The binder covers a broad surface of a phosphotransferase from Actinomycetes. This surface extends from strands bearing hydrophobic and charged side chains, across loops rich in aspartate and tyrosine, to a largely polar helical stretch. The binder is a nanobody (VHH), numbered sequentially along its chain and not by an antibody scheme. All structures and changes in binding described here are computed, and none has been checked by experiment.

Target sequence: MLRRLRDDGVIGVPDFHGFDGQGREVLDFLPGEVGNYPLSSAIRSERALVSAARLVRRFHDATAPFAPAMLEGWQFGALEPVEVVCHGDLAPYNCVFDGSRAVGIIDFDTCRPGPRAWDLAYALYRFAPIAGPDNPDRFGDPSTQVVRAHRFLDAYGATPAQRAATIGMLEPRVRALIDHIEESAARGSETARRHAADGHLDIYRADIDHIRRMMPALGAPHEVTESAAPAAS

Starting nanobody: QLQLVESGGGLVQAGGSLRLSCTASGRTEDMGWFRQGPGKEREFVALISLDGFREYYADSVKGRFTISRDNAKNTLYLQMNSLKSEDTAVYYCAANEKRKINKKDLDYWGKGTRVTVSS

This is the structural model for those sequences.
Amino acid sequence: MLRRLRDDGVIGVPDFHGFDGQGREVLDFLPGEVGNYPLSSAIRSERALVSAARLVRRFHDATAPFAPAMLEGWQFGALEPVEVVCHGDLAPYNCVFDGSRAVGIIDFDTCRPGPRAWDLAYALYRFAPIAGPDNPDRFGDPSTQVVRAHRFLDAYGATPAQRAATIGMLEPRVRALIDHIEESAARGSETARRHAADGHLDIYRADIDHIRRMMPALGAPHEVTESAAPAAS
Amino acid sequence: QLQLVESGGGLVQAGGSLRLSCTASGRTEDMGWFRQGPGKEREFVALISLDGFREYYADSVKGRFTISRDNAKNTLYLQMNSLKSEDTAVYYCAANEKRKINKKDLDYWGKGTRVTVSS
């Protein structure tokens, strides 16, 4: 599957050997740094946000032609509707930044075929971020988070339907994190059991409450700063 | 400077089990286990992400070894089951304070703990 992407001329980042701004092993070199927390001012900038959104769009569009036909061999099952290959963990810590410019995406081990909105909702959760006051990864006030969420979707080229689907996916997407940890703990995962016991899930639950409070502002009309692109799938 | 201290190595019969521990002096991102057998180069064994959602294993240990972590204690574990003589090595804990482009590129290393598997 990943080899098929490569053979079809889809080039990524070091672990995937698909698309990026660079190449493969000698060609896997990506100039810059991963977006580790706490994020620098460069990685928190609008330029970093916009460049990351554009990179995500290119990845989604490259996978759209074959995602519906390739439902096997993924670590996680496909999600309906299948439009693209979802990365599954789109966040600053899975992007490579050259200063304020996102130049690569890394860590494709948890990809799954699914809707664009699944991937975009997690990206908004992590890049805006749409995070409450108890989340140590939070920056910006609620109004700034709304502006950044819409700026990301504008740079992605989201259609009105894609924007609405992504905003509506925010709560279900974060709930899926909670559900995954609880299911893993029930199956005997020592790490997942410790996460549940440490109150780690309380941060995600508080962020769901934060998302619910922000829904009126997120759903309000906004002025588009870039042209929306039609959906490929 | 981040310090890593392994424990739990020892002598065990083939088919037996052993649990390794590694305590970090501070917060870490990715943590992993590597090993070096007699006359061999150091090799990757297992890696775990900070949140524990991503676990990576070398093919030679899949299904036999389980990596886990306890972030409240800054402690990494390796449960080793169905041990074979070829698992005999010095086992090293390794970690980063920040995530790297190559997740196996780890900056901080422990001194190692010896595991000997007798036939």

In the starting model, binder R54 forms salt bridges with target D89 and D107, while binder R99 reaches D107 from beside target V34 and Y93. On the helical side, binder R19 pairs with target E190, and binder D70 with target R194. Each variant makes its replacements in the working design, the best nanobody so far, and is compared with it.

The first variant combines I to V at position 48 with R to E at position 54, and predicted affinity falls. Binder I48 only grazes target T191, whereas R54 has its salt bridges and a hydrogen bond to target T110. The variant cannot be placed reliably. Repulsion between glutamate and the target's aspartates is a plausible cause, though the two replacements are not separated here.

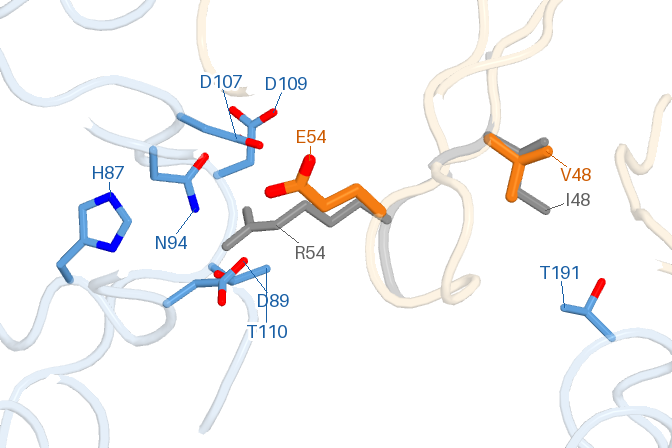
I to V at position 48 and R to E at position 54, laid onto the earlier pose near target D89, D107 and T191, with old side chains gray, new ones orange and target residues blue. Dashes in these pictures mark polar contacts in a single prediction; only those that persist from model to model count as bonds in the text.

With R to H at position 99 and I to M at position 101, predicted affinity also falls. Binder R99 lies against target V34 and Y93 and hydrogen-bonds to N36 and N94, while binder I101 rests on target V96. The new pose is uncertain. Histidine's rigid ring or methionine's different shape could each be responsible.

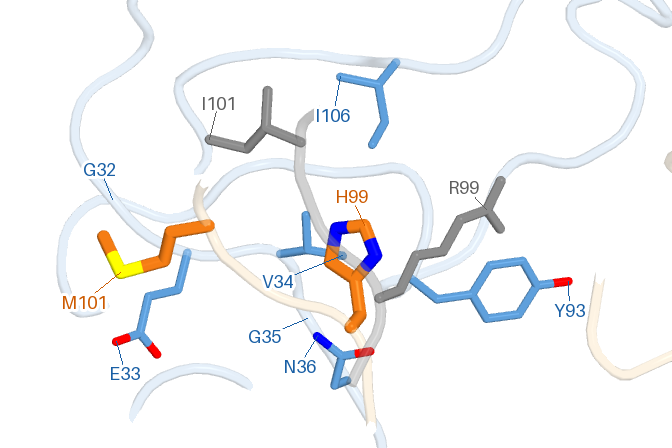
R to H at position 99 and I to M at position 101, overlaid on the earlier pose beside target V34, N36 and Y93.

R to L at position 54, made alone, lowers predicted affinity. No dependable pose emerges, but leucine can supply neither the salt bridges to target D89 and D107 nor a side-chain hydrogen bond to T110. This acidic patch probably needs a positive partner.

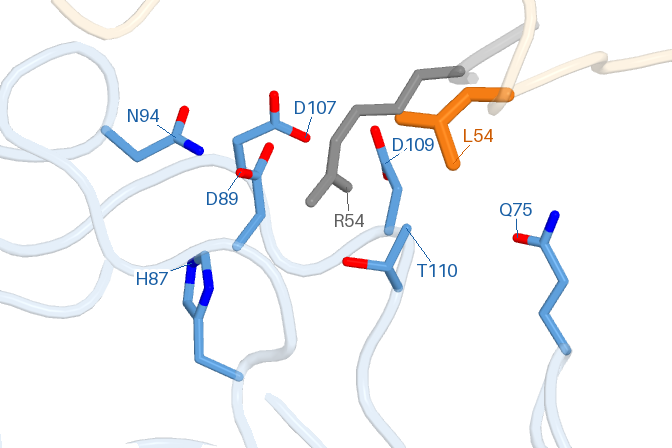
R to L at position 54, among target D89, D107 and T110.

When the replacement is K to G at position 100, predicted affinity falls. The lysine only brushes target V34 and I106, and the variant's placement is unresolved, so contacts do not explain the loss. Glycine may loosen the loop that carries binder R99 and I101.

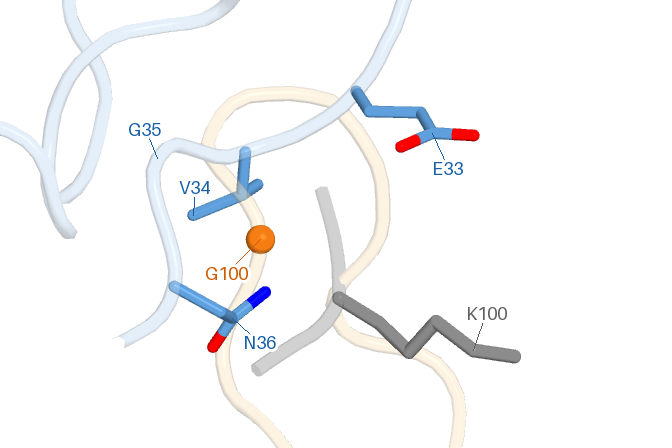
K to G at position 100, laid onto the earlier pose by target E33, V34 and N36.

The replacement R to Y at position 99 brings a fall in predicted affinity. Arginine's flexible chain lies along target V34 and Y93 while its tip reaches N94 and D107. A rigid ring may fit that path poorly, although there is no trustworthy pose to confirm it.

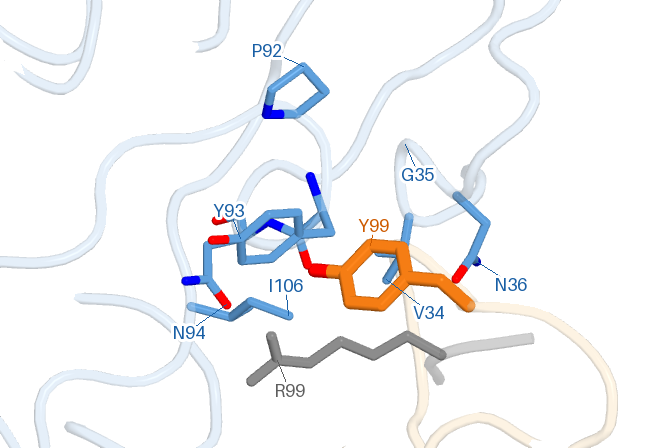
R to Y at position 99, superimposed on the earlier pose with target V34, Y93 and N94.

Pairing G to H at position 52 with I to T at position 101 makes predicted affinity fall. Binder G52 sits at the edge of contact with target T191 and H195, where a ring might crowd, and threonine offers target V96 less hydrophobic surface than isoleucine. The binding geometry is uncertain, and neither replacement can be singled out.

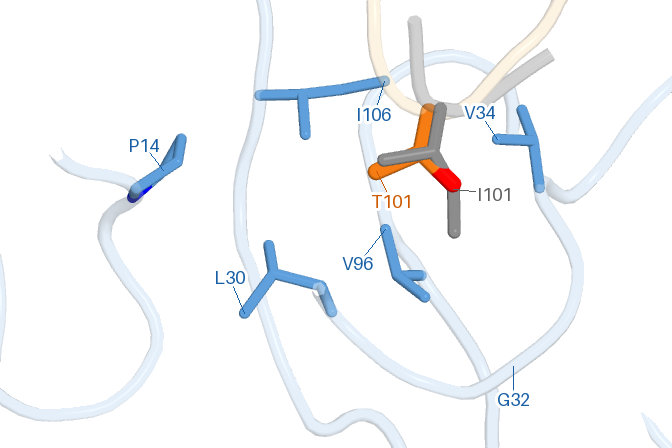
I to T at position 101, near target L30, V96 and I106.

For K to Y at position 100, predicted affinity falls. The lysine's slight contact with target V34 and I106 offers no explanation, and the tyrosine variant has no reliable pose. Since both glycine and a large ring do worse, lysine may help indirectly, through its charge or the shape of the loop.

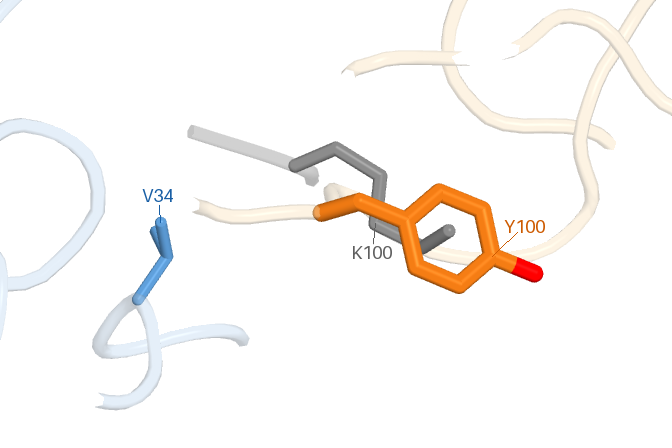
K to Y at position 100, beside target V34.

In a variant carrying F to N at position 53 and I to W at position 101, predicted affinity falls. Binder F53 rests against target H180 and I181, and binder I101 against target V96. Asparagine offers less packing surface, while tryptophan may be too bulky for isoleucine's place. The variant's position is uncertain, and the loss cannot be assigned to either replacement.

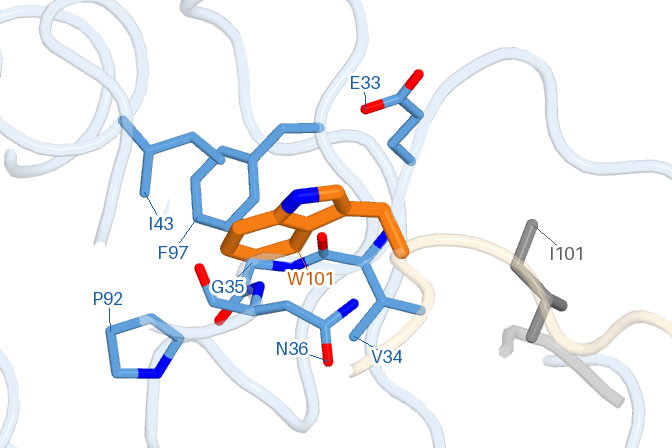
I to W at position 101, laid onto the earlier pose near target V34, P92 and F97.

E to F at position 29 lowers predicted affinity as well. The glutamate makes only glancing contact with target N36, and the variant cannot be positioned with confidence, so the cause is unclear. The starting nanobody is still the working design.

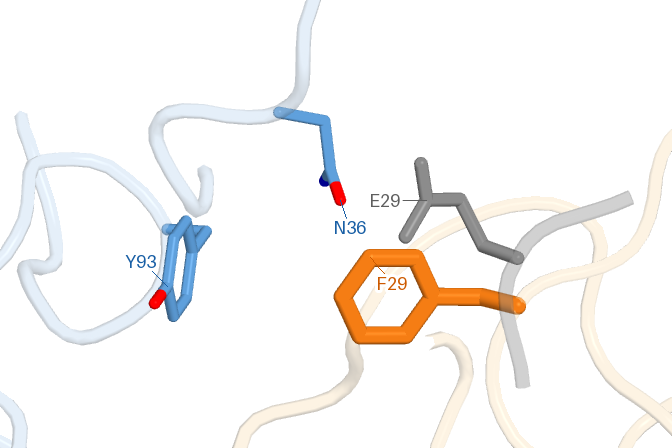
E to F at position 29, with target N36 and Y93.

With K to Y at position 104, predicted affinity rises. The lysine has no stable partner, but tyrosine settles against target F19, R24 and E25 on the strands. Its ring plausibly suits both the phenylalanine and the aliphatic stems of the charged residues. Nearby, binder N102 gains a hydrogen bond to the backbone of target E25. Y104 is carried forward in the working design.

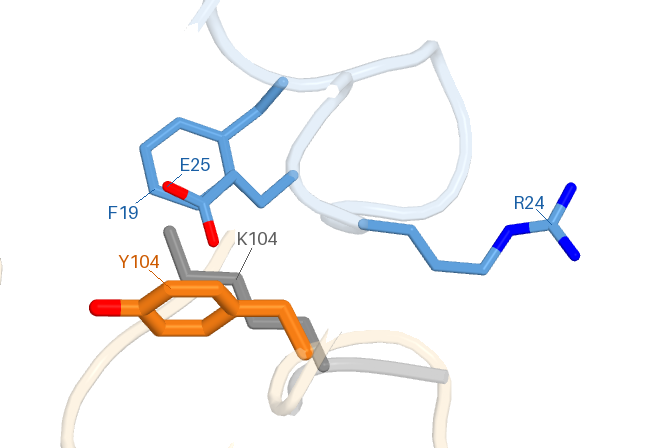
K to Y at position 104, beside target F19, R24 and E25.

Combining R to S at position 99 with Y to D at position 104 sends predicted affinity down sharply. Serine is too short to span arginine's contacts from target V34 to D107, and aspartate lacks the ring that covers target F19. With no settled pose, either or both could account for the loss.

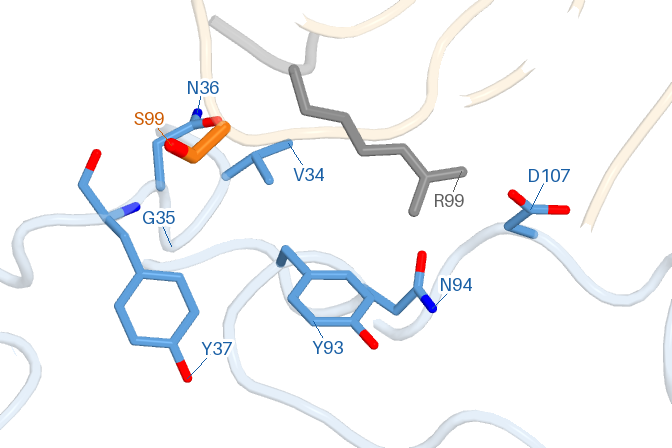
R to S at position 99, laid onto the earlier pose near target V34, N94 and D107.

Y to D at position 104 alone also causes a large fall in predicted affinity. This replacement is therefore damaging even with binder R99 intact. The pose is uncertain, but aspartate would likely give up the packing on target F19 and R24 and bring a negative charge close to E25.

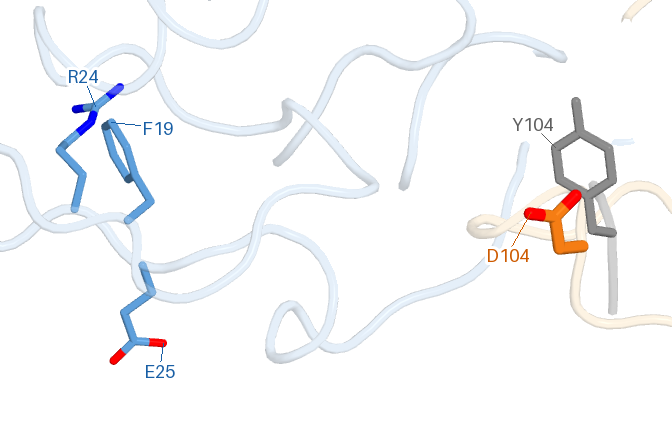
Y to D at position 104, by target F19, R24 and E25.

After R to T at position 99, predicted affinity falls steeply. In the working design, arginine links target V34, N36, N94 and D107. The variant has no well-defined placement, and a short, branched side chain can probably neither keep those side-chain contacts nor find others.

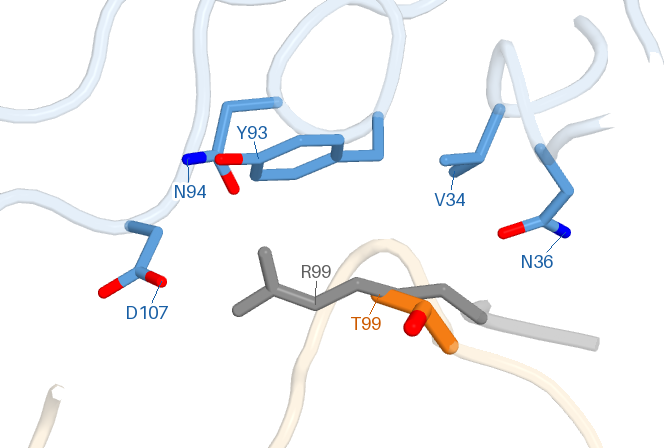
R to T at position 99, with target V34, N36, N94 and D107.

Together, D to R at position 51 and F to M at position 53 raise predicted affinity. Where binder D51 only skims target H195, R51 lies against target Y37 and Y93 and forms a salt bridge with D137, despite the like charge of target R126 nearby. Position 53 trades target H180 and I181 for T191 and H195. Binder R99 gains a hydrogen bond to the backbone of target Y93, while binder R54 loses its hold on target D107. The gain belongs to the pair, and both replacements join the working design.

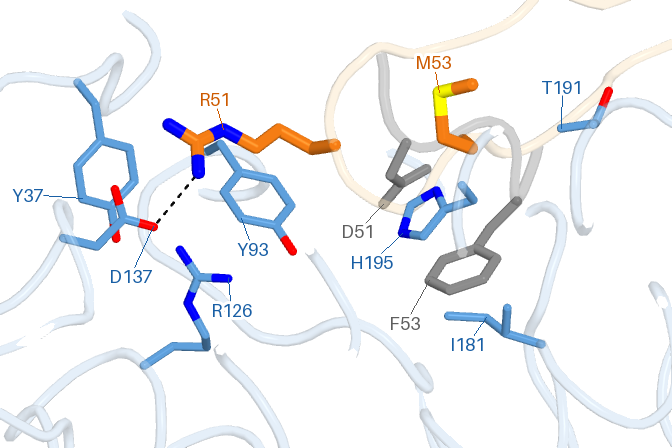
D to R at position 51 and F to M at position 53, among target Y37, Y93, D137, T191 and H195.

R to E at position 99 leaves predicted affinity about level. Glutamate keeps the backbone hydrogen bond with target N36 and the packing on Y93, but loses the links to V34, N94 and D107. The pose shifts, bringing binder L50, M53 and R54 against target H200, I181 and G88, respectively, while other contacts lapse, including the salt bridge from binder K103 to target D109. The new packing may offset the losses, and a positive charge at 99 appears dispensable in this setting. The working design keeps R99.

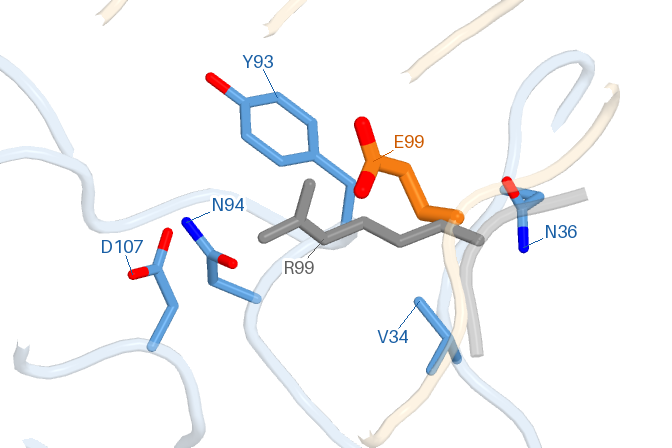
R to E at position 99, beside target N36, Y93 and D107.

With R to K at position 54, predicted affinity rises. Arginine at this stage bridges only to target D89, whereas lysine pairs with both D89 and D107 and still rests on T110. Its compact charged tip may fit better between the aspartates. Binder R99 loses its contacts with target Y93 in the process, and K54 is carried forward.

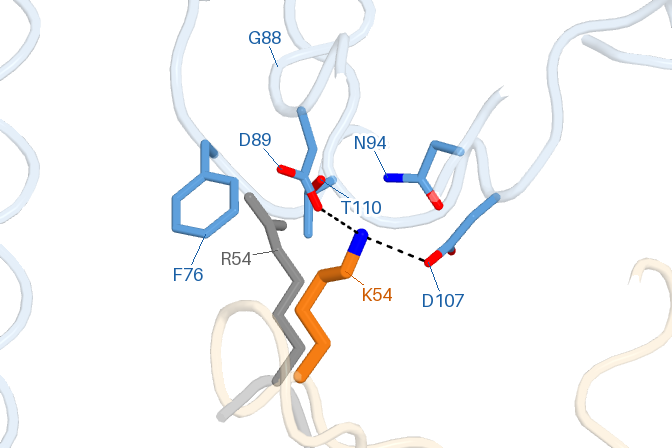
R to K at position 54, among target D89, D107 and T110.

R to F at position 51 produces a sharp fall in predicted affinity. Phenylalanine leaves target Y37, Y93 and D137 and lies against H195 and H200. Binder M53 moves from target T191 to H180, and binder K103 loses its salt bridge to target D107. The new contacts apparently cannot make up for arginine's combination of aromatic packing and charge pairing, so R51 stays.

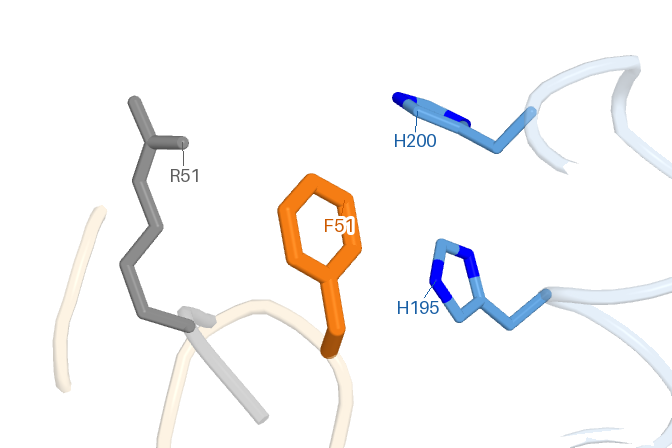
R to F at position 51, with the old binder laid onto the new pose near target H195 and H200.

The best design overall carries R51, M53, K54 and Y104. Its predicted affinity is far above that of the start, and its interface is modelled with confidence.

Final nanobody: QLQLVESGGGLVQAGGSLRLSCTASGRTEDMGWFRQGPGKEREFVALISLRGMKEYYADSVKGRFTISRDNAKNTLYLQMNSLKSEDTAVYYCAANEKRKINKYDLDYWGKGTRVTVSS

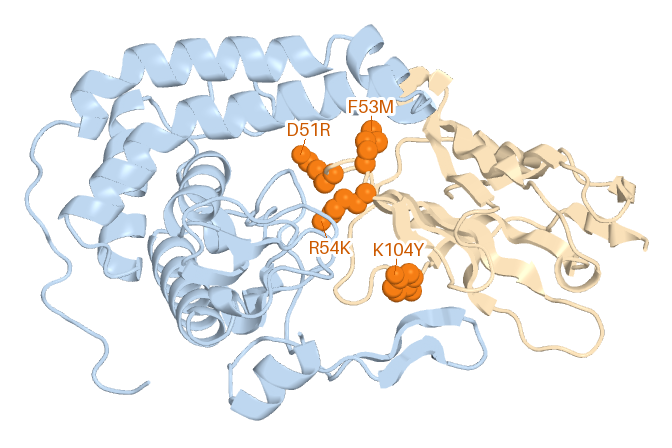
The whole final complex, with the target pale blue, the binder pale orange and the side chains that differ from the start as orange spheres.

The predictions favor a binder that brings positive charge to the target's acidic loops and an aromatic ring to its strands. Position 54 does best with lysine facing target D89 and D107, supported by binder Y56 and K103. Position 51 favors arginine reaching target Y37, Y93 and D137, while methionine at 53 is never tested as a lone replacement. Position 104 favors tyrosine over target F19, R24 and E25. Position 99 appears to need a long, flexible, polar side chain, and binder K100 and the hydrophobic I101 are worth keeping. The charge pairs from binder R19 and D70 to target E190 and R194 persist, though no replacement tests them. The predictions argue against an acidic or hydrophobic residue at 54, phenylalanine at 29 or 51, a short or aromatic side chain at 99, glycine or tyrosine at 100, and aspartate at 104.